Researcher: A glutamate sits among hydrophobic side chains on the strands of our target, a PepSY domain-containing protein from an unclassified Hyphomicrobium. The binder is a nanobody, and both chains are numbered sequentially.

Target: MHPLFKAFIVAGLAGVLPGPSAADTPSGLADLAGVKGRDGESELLARGYTFHHGAEAKNGKITVWWNGVTQSCVEVLTQDGRYAAITTAPVKECEGDPR

Starting nanobody: QVQLQESGGGLVQAGGSLTLSCAVSGLTDSLDAMGWFRQAPGKEREFVAAISWSDGSTYYTDSVKGRFTISRDNAKNTVFLQMNSLKPEDTAVYYCAAGSYFGAGLAGYEQIYNYWGQGTQVTVSS

Predicted starting complex, target first:
């Protein structure tokens, strides 16, 4: 049993309001921030993630990835060909039919 | 083409309330994310709240939790922001935004919102 409640955003104490940010990024994926999209996809696959689905974003795309070993769902915003944000998504985002 | 029209802004004393509305029209079938952003003078535009059309999930920035409520009326294609316990720090131009993807971790990123309204001014006097 983990005593972790909903993630409380510690960054809200800093006086600059980060959006959903690196504080929401899984620690094992923080090194992928800013990488080229193809390199990021290769690394996600190598780390056990499988592609679930995608969506369009302004000047970019959103991709959603599932890791069955860690039971983790992540969503990635790509802008101008680079990973602009990597965030944990609720598991329900990775449930249902992929693609 | 999607068009967004905000209304409901104005001048209010601290502690007061306002309701903002965002009427959504045009080719709305692919929309899922609706959000409110705000921009105070001299500051970058910041996320306030978002709601999913499809399942009603909501997300808020920390400084408005417990004071602001985002809601939707799917029959009227309208999104609302109820703002209670207003503070001078809430003074800003408020923008409605819409996009095709709702994700909790990405809801605060402007880039997921493809369509934007013109903004409505909210001024909270002390």
């Amino acid at each position: 049993m983990h005593p972790l409640f909903k993630a409380f955003i510690v960054a809200g104490l800093a006086g600059v309001l980060p959006g959903p940010s690196a504080a929401d990024t899984p620690s094992g994926l923080a090194d992928l921030a800013g990488v080229k999209g193809r390199d990021g996809e290769s690394e996600l696959l190598a780390r056990g993630y499988t592609f679930h689905h995608g969506a369009e974003a302004k000047n970019g795309k959103i991709t959603v990835w599932w890791n069955g070993v860690t039971q983790s769902c992540v969503e990635v915003l790509t802008q101008d060909g680079r990973y602009a944000a990597i965030t944990t998504a609720p598991v329900k985002e990775c449930e249902g039919d992929p693609r | 083409q999607v068009q967004l029209q905000e209304s409901g802004g104005g001048l209010v004393q601290a502690g007061g309330s306002l309701t903002l509305s965002c009427a959504v029209s045009g080719l709305t079938d692919s929309l899922d994310a609706m959000g409110w952003f705000r921009q105070a003078p001299g500051k970058e535009r910041e996320f306030v709240a978002a709601i999913s059309w499809s399942d009603g999930s909501t997300y808020y920035t920390d400084s408005v939790k417990g004071r602001f409520t985002i809601s939707r009326d799917n029959a009227k294609n309208t999104v609302f922001l109820q703002m209670n316990s207003l503070k001078p720090e809430d003074t800003a131009v408020y923008y409605c935004a819409a996009g095709s993807y709702f994700g909790a971790g990405l809801a605060g990123y402007e880039q997921i919102y493809n369509y934007w309204g013109q903004g409505t001014q909210v001024t909270v006097s002390s």

Modeller: Every structure and outcome here is computed, not measured. That glutamate is the target's Glu75, and the nanobody covers it with its CDR3 loop. We compare each variant with the template, the best design so far.

Researcher: Is the glycine 105 to glutamine variant, in CDR3, predicted to be the better binder?

Modeller: No, predicted worse. The backbone of Gly105 hydrogen-bonds to the target's Glu75, whereas the glutamine variant cannot be placed reliably. A long side chain may disturb how the loop sits.

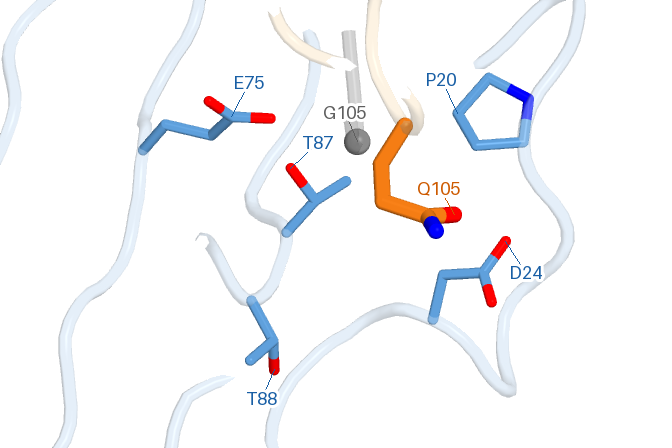
Glycine 105 to glutamine near the target's Glu75 and Thr87, with the old residue gray, the new orange and target residues blue. The close-ups each come from a single predicted structure, whose polar contacts are dashed; the discussion ignores those that don't recur across predictions.

Researcher: How would binding shift with glycine 105 to proline plus leucine 106 to valine?

Modeller: It would likely weaken. Leu106 rests against the target's Ile62, Glu75 and Leu77, and no dependable binding geometry emerges after the change. Proline cannot donate a backbone hydrogen bond and valine has less reach, so either could be responsible.

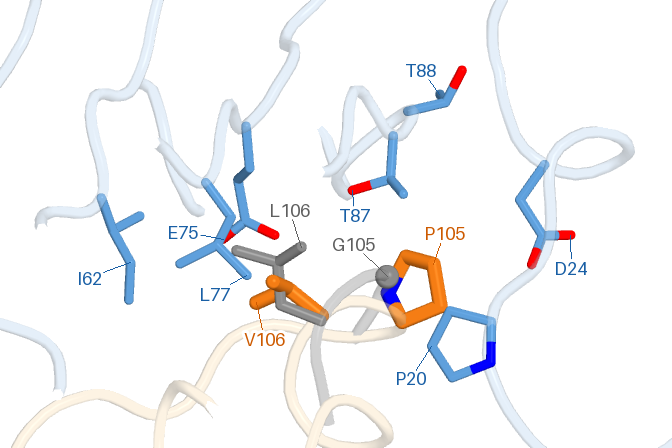
Glycine 105 to proline and leucine 106 to valine, with the target's Ile62, Glu75 and Leu77.

Researcher: Do tyrosine 101 to leucine, alanine 107 to phenylalanine and glycine 108 to phenylalanine together represent an improvement?

Modeller: No, a predicted regression, with the docking left uncertain. Tyr101 lies against the target's Ala55, Ile62 and Val64 and hydrogen-bonds to Glu75, which a leucine side chain cannot do. The other two positions have no consistent contact, but bulky rings there might also distort the loop.

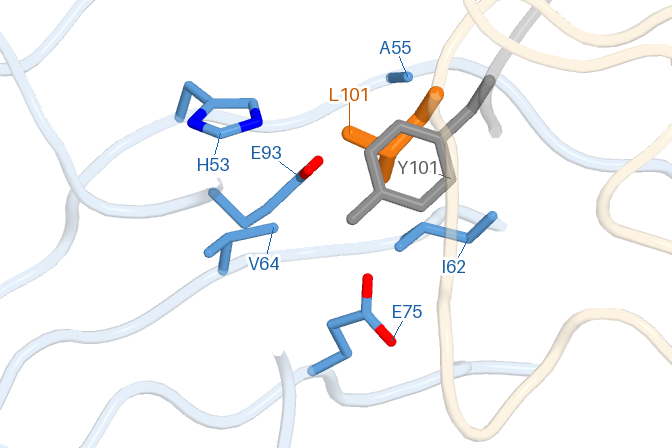
Tyrosine 101 to leucine among the target's Ala55, Ile62, Val64 and Glu75.

Researcher: Characterise the outcome of asparagine 114 to leucine, late in CDR3.

Modeller: Improved binding is predicted. Asn114 only grazes the target's Ala57 and Lys58, while leucine settles against Glu56 and Ala57, probably because a nonpolar side chain suits their carbon atoms. The binder also shifts, and its Gln111 gains a hydrogen bond to the target's Gln79. This becomes the template.

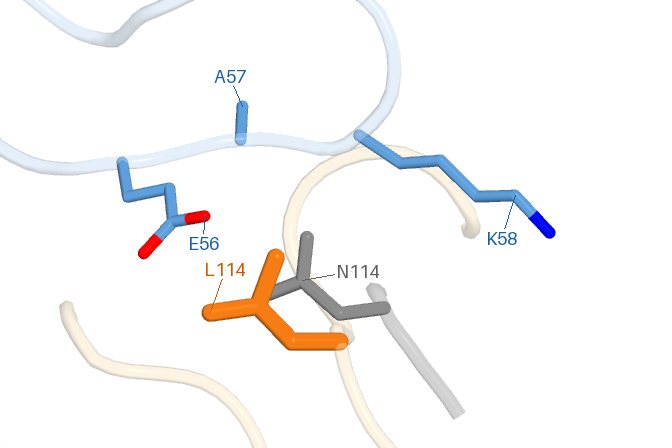
Asparagine 114 to leucine beside the target's Glu56, Ala57 and Lys58.

Researcher: Is complex formation favoured by serine 100 to isoleucine, glycine 105 to proline and tyrosine 109 to asparagine?

Modeller: Strongly disfavoured in the prediction, with no trustworthy arrangement. In the template, Ser100 skims the target's Ala55 and Glu56, and Gly105 now only brushes Glu75 and Thr87. Tyr109 covers Leu77 and Ala85, a hydrophobic patch that small, polar asparagine probably suits poorly, though the other substitutions may contribute.

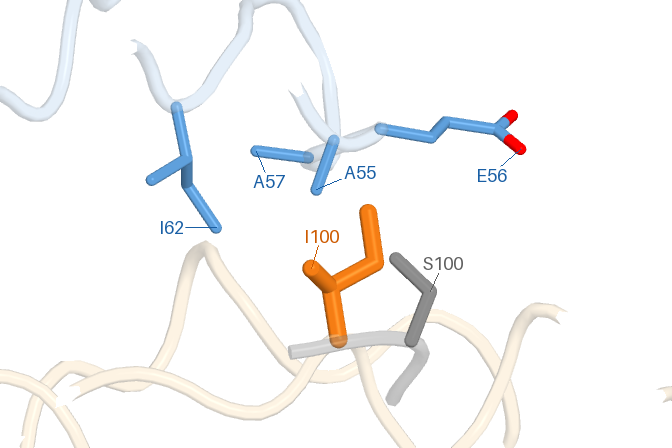
Serine 100 to isoleucine, overlaid on the template's pose, near the target's Ala55 and Glu56.

Researcher: Is binding lower or higher after glycine 103 to serine and glutamine 111 to threonine, both in CDR3?

Modeller: Higher, as modelled. Gly103 hardly reaches the target's Glu75, but serine hydrogen-bonds to it. Thr111 keeps glutamine's backbone pairing with the target's Lys58 and its hydrogen bond to Gln79, and leans on Lys58 instead of Leu77, which the binder's Ile112 now touches. Either substitution could explain the gain, and both enter the template.

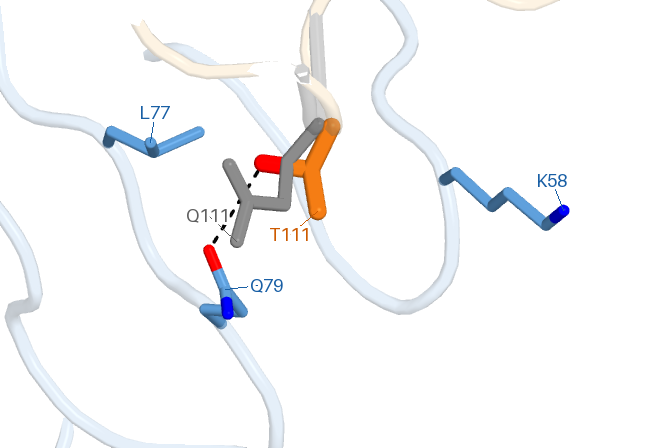
Glutamine 111 to threonine with the target's Lys58, Leu77 and Gln79.

Researcher: Is a variant with serine 103 to arginine, leucine 106 to alanine and threonine 111 to valine predicted to be the better binder?

Modeller: No, predicted far worse, and its placement is unresolved. Arginine might seem a match for the target's Glu75, but it is much bulkier than the serine bonded there. Alanine gives up most of the side chain covering Ile62 and Leu77, and valine has no hydroxyl for Gln79. Their effects cannot be separated.

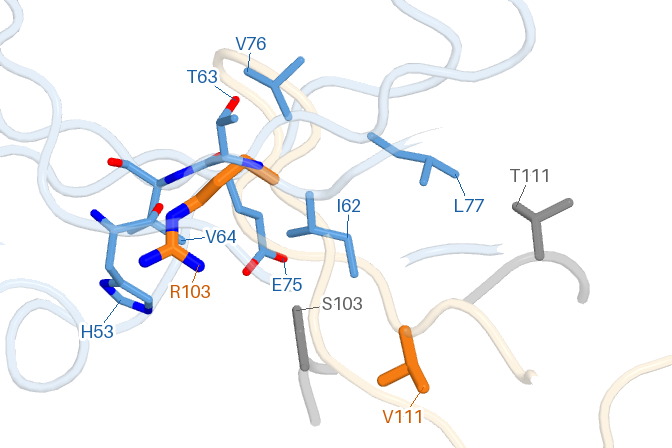
Serine 103 to arginine and threonine 111 to valine, overlaid on the template's pose, with the target's Ile62, Glu75 and Leu77.

Researcher: How would binding shift if the binder took on serine 57 to lysine, serine 100 to valine and threonine 111 to valine?

Modeller: It would likely weaken sharply, and no clear complex emerges. Ser57, in CDR2, has no regular partner, and Ser100 only skims the target. Losing Thr111's hydrogen bond to the target's Gln79 is a plausible cost, though it is not isolated here.

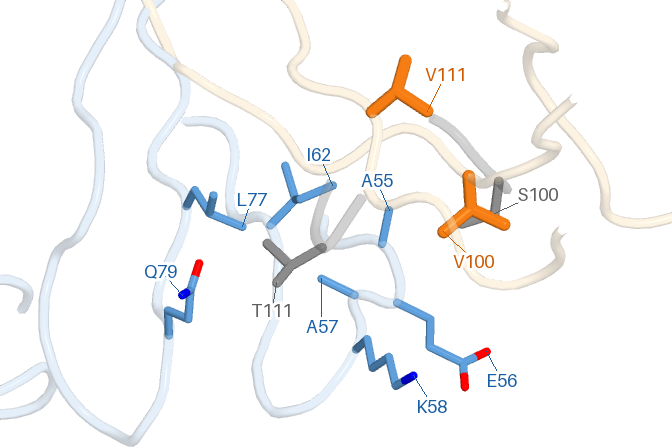
Serine 100 to valine and threonine 111 to valine, overlaid on the template's pose, near the target's Glu56, Lys58 and Gln79.

Researcher: Do tyrosine 101 to phenylalanine and tyrosine 109 to phenylalanine represent an improvement?

Modeller: No, a large predicted regression, without a reliable binding geometry. Only the hydroxyls are removed. Tyr101 hydrogen-bonds to the target's Glu75, whereas Tyr109 simply lies over Leu77 and Ala85 in this template, so the hydroxyl at 101 is the likelier loss.

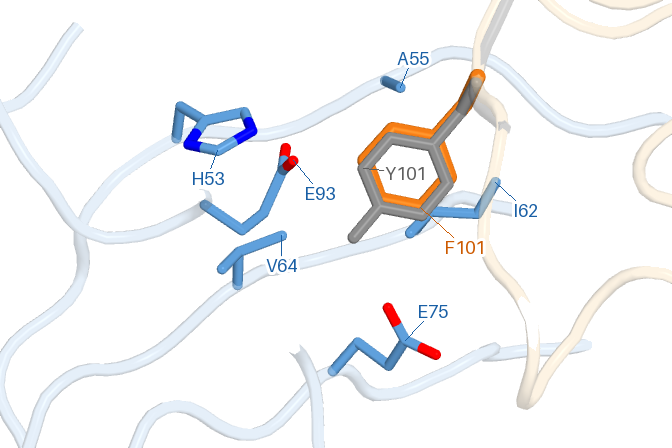
Tyrosine 101 to phenylalanine, overlaid on the template's pose, with the target's Ile62, Val64 and Glu75.

Researcher: Characterise the outcome of aspartate 55 to glycine, in CDR2.

Modeller: Impaired binding is predicted. The binder's Asp55 forms a salt bridge with Lys92 on a target helix, and glycine makes no lasting contact. The binder's Tyr109 gains contact and a hydrogen bond with the target's Ser21, but that apparently does not replace the charge pair.

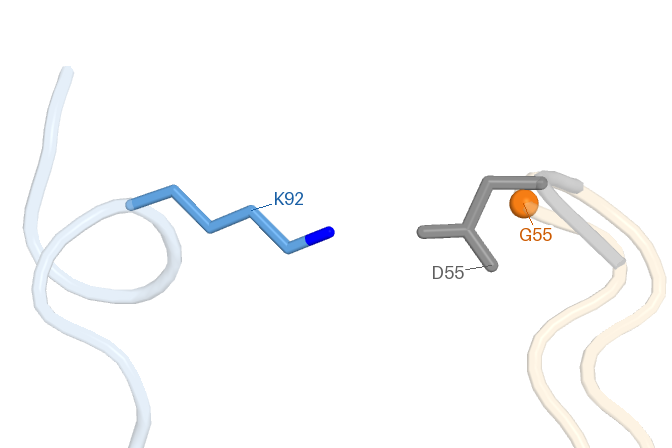
Aspartate 55 to glycine opposite the target's Lys92.

Researcher: Is complex formation favoured or disfavoured by glycine 105 to alanine?

Modeller: Neither; the prediction is about the same. Where glycine brushes the target's Glu75 and Thr87, alanine rests on Thr87, but the binder's Leu106 loses touch with the target's Ile62. Gain and loss may cancel, and the template keeps glycine.

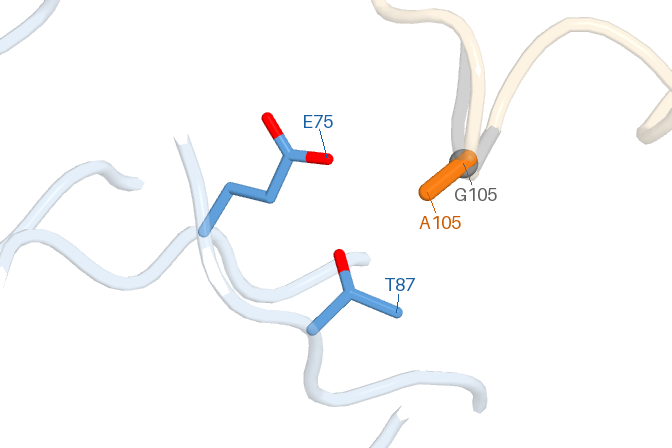
Glycine 105 to alanine, with the template overlaid on the variant's pose, beside the target's Glu75 and Thr87.

Researcher: Is binding lower or higher after leucine 106 to serine?

Modeller: Much lower, by prediction, and the binder no longer docks convincingly. Leucine spans the target's Ile62, Glu75 and Leu77, which small, polar serine is unlikely to cover. This lone substitution points to a need for hydrophobic bulk, consistent with the earlier variants containing valine or alanine here.

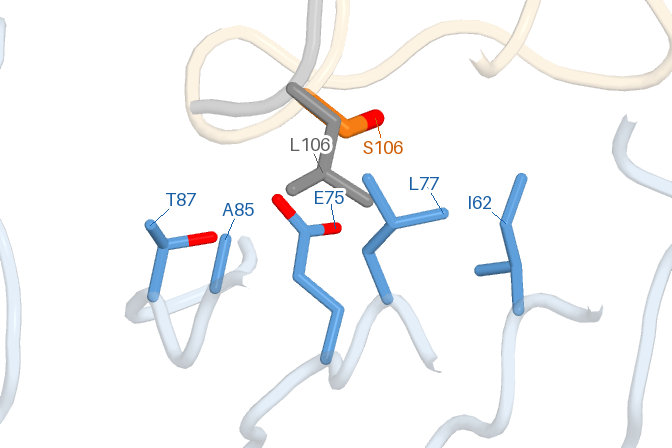
Leucine 106 to serine, overlaid on the template's pose, with the target's Ile62, Glu75 and Leu77.

Researcher: Is the variant with tyrosine 101 to isoleucine and glycine 105 to arginine predicted to be the better binder?

Modeller: No, predicted far worse. Isoleucine still touches the target's Ala55 and Ile62, but loses Val64, Glu93 and Glu75, hydrogen bond included. Arg105 meets Thr87 and forms a salt bridge with the target's Asp24, while the binder's Leu106 slips off Ile62. The new charge pair seems unable to offset these central losses.

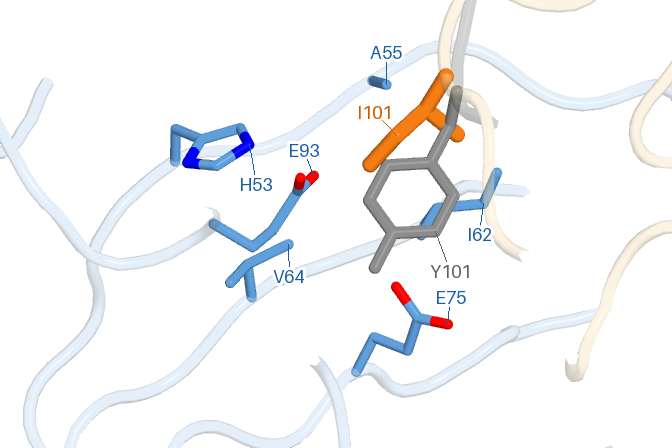
Tyrosine 101 to isoleucine, with the template overlaid on the variant's pose, among the target's Ala55, Ile62, Val64, Glu75 and Glu93.

Researcher: How would binding shift with aspartate 32 to tyrosine, phenylalanine 102 to tyrosine and isoleucine 112 to valine?

Modeller: It would probably strengthen. Positions 32, in CDR1, and 102, in CDR3, have no consistent target contact before or after, and Val112 touches the target's Ile62 and Leu77 just as isoleucine does. These contacts do not explain the gain. All three substitutions join the template.

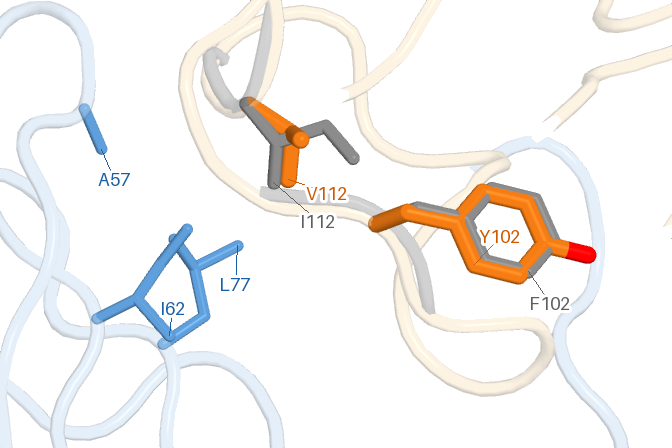
Isoleucine 112 to valine and phenylalanine 102 to tyrosine, with the target's Ala57, Ile62 and Leu77.

Researcher: Do tyrosine 101 to leucine and tyrosine 109 to valine represent an improvement?

Modeller: No, a large predicted regression, with uncertain placement. Leucine lacks the ring and the hydroxyl that Tyr101 offers around the target's Glu75. Tyr109 now covers the target's Leu17 as well as Leu77 and Ala85, probably too broad a surface for valine. Either loss could matter.

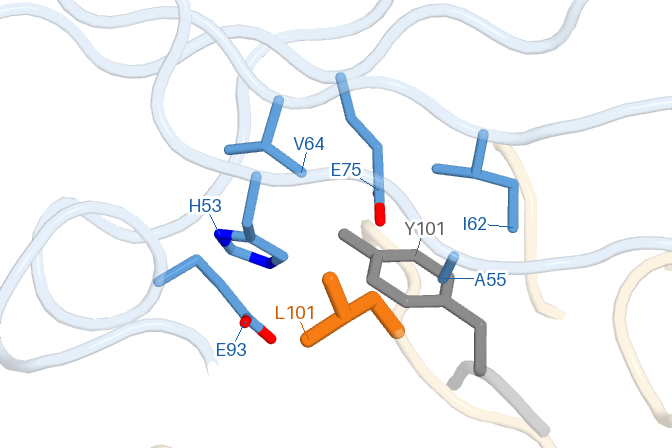
Tyrosine 101 to leucine with the target's Ala55, Ile62, Val64 and Glu75.

Researcher: Characterise the outcome of tyrosine 101 to arginine, threonine 111 to leucine and valine 112 to isoleucine.

Modeller: Severely impaired binding is predicted, with no dependable complex. Arginine could pair with the target's Glu75, but may fit poorly against Ala55, Ile62 and Val64. Leucine's side chain cannot replace Thr111's hydrogen bond to Gln79. Isoleucine at 112 contacts Ile62 and Leu77 in earlier templates, making it the least likely cause.

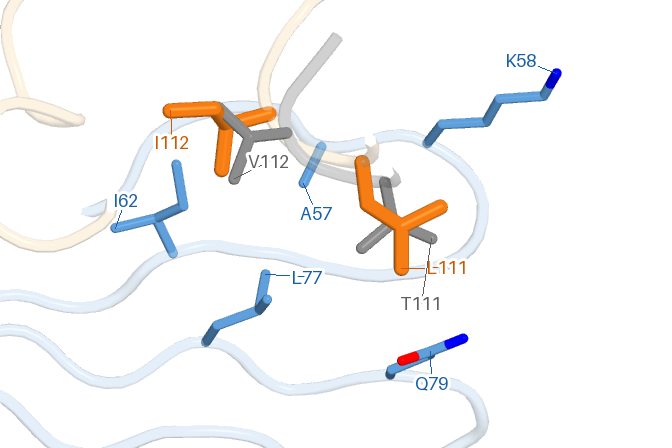
Threonine 111 to leucine and valine 112 to isoleucine near the target's Lys58, Ile62, Leu77 and Gln79.

Researcher: Which design is best overall?

Modeller: The current template, carrying Tyr32, Tyr102, Ser103, Thr111, Val112 and Leu114. It is predicted to bind far better than the start, with a confidently modelled interface.

Final nanobody: QVQLQESGGGLVQAGGSLTLSCAVSGLTDSLYAMGWFRQAPGKEREFVAAISWSDGSTYYTDSVKGRFTISRDNAKNTVFLQMNSLKPEDTAVYYCAAGSYYSAGLAGYETVYLYWGQGTQVTVSS

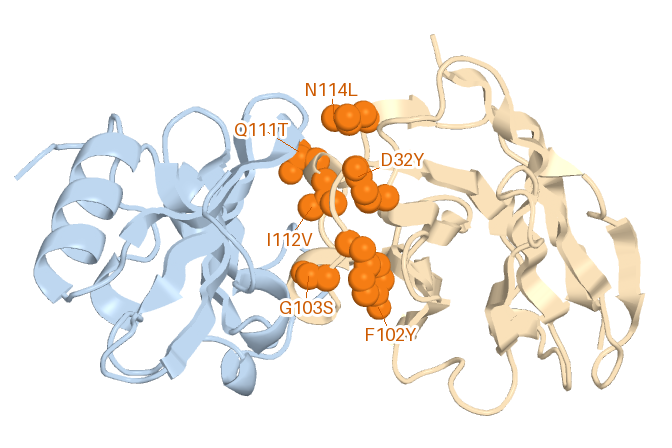
The final complex, with the target pale blue, the binder pale orange and side chains that differ from the start as orange spheres.

Researcher: What does this target want from a binder?

Modeller: The predictions favour a CDR3 that hydrogen-bonds to the target's Glu75 while covering the hydrophobic surface around it. Tyr101 does both, and Ser103 also bonds to that glutamate. Leu106 and Val112 cover the target's Ile62 and Leu77, Tyr109 spreads over Leu17, Leu77 and Ala85, and Leu114 lies along Glu56 to Lys58. Small hydroxyl-bearing residues suit the edges, where Thr111 bonds to the target's Gln79 and Lys58 backbone, and Ser100 now bonds to the Glu56 backbone. In CDR2, an acidic residue at 55 is favoured opposite the target's Lys92.

The predictions argue against a small polar residue at binder position 106, losing the charge at 55, and going beyond glycine or alanine at 105. They also discourage replacing Tyr101, Tyr109 or Thr111, although that evidence comes only from combined substitutions.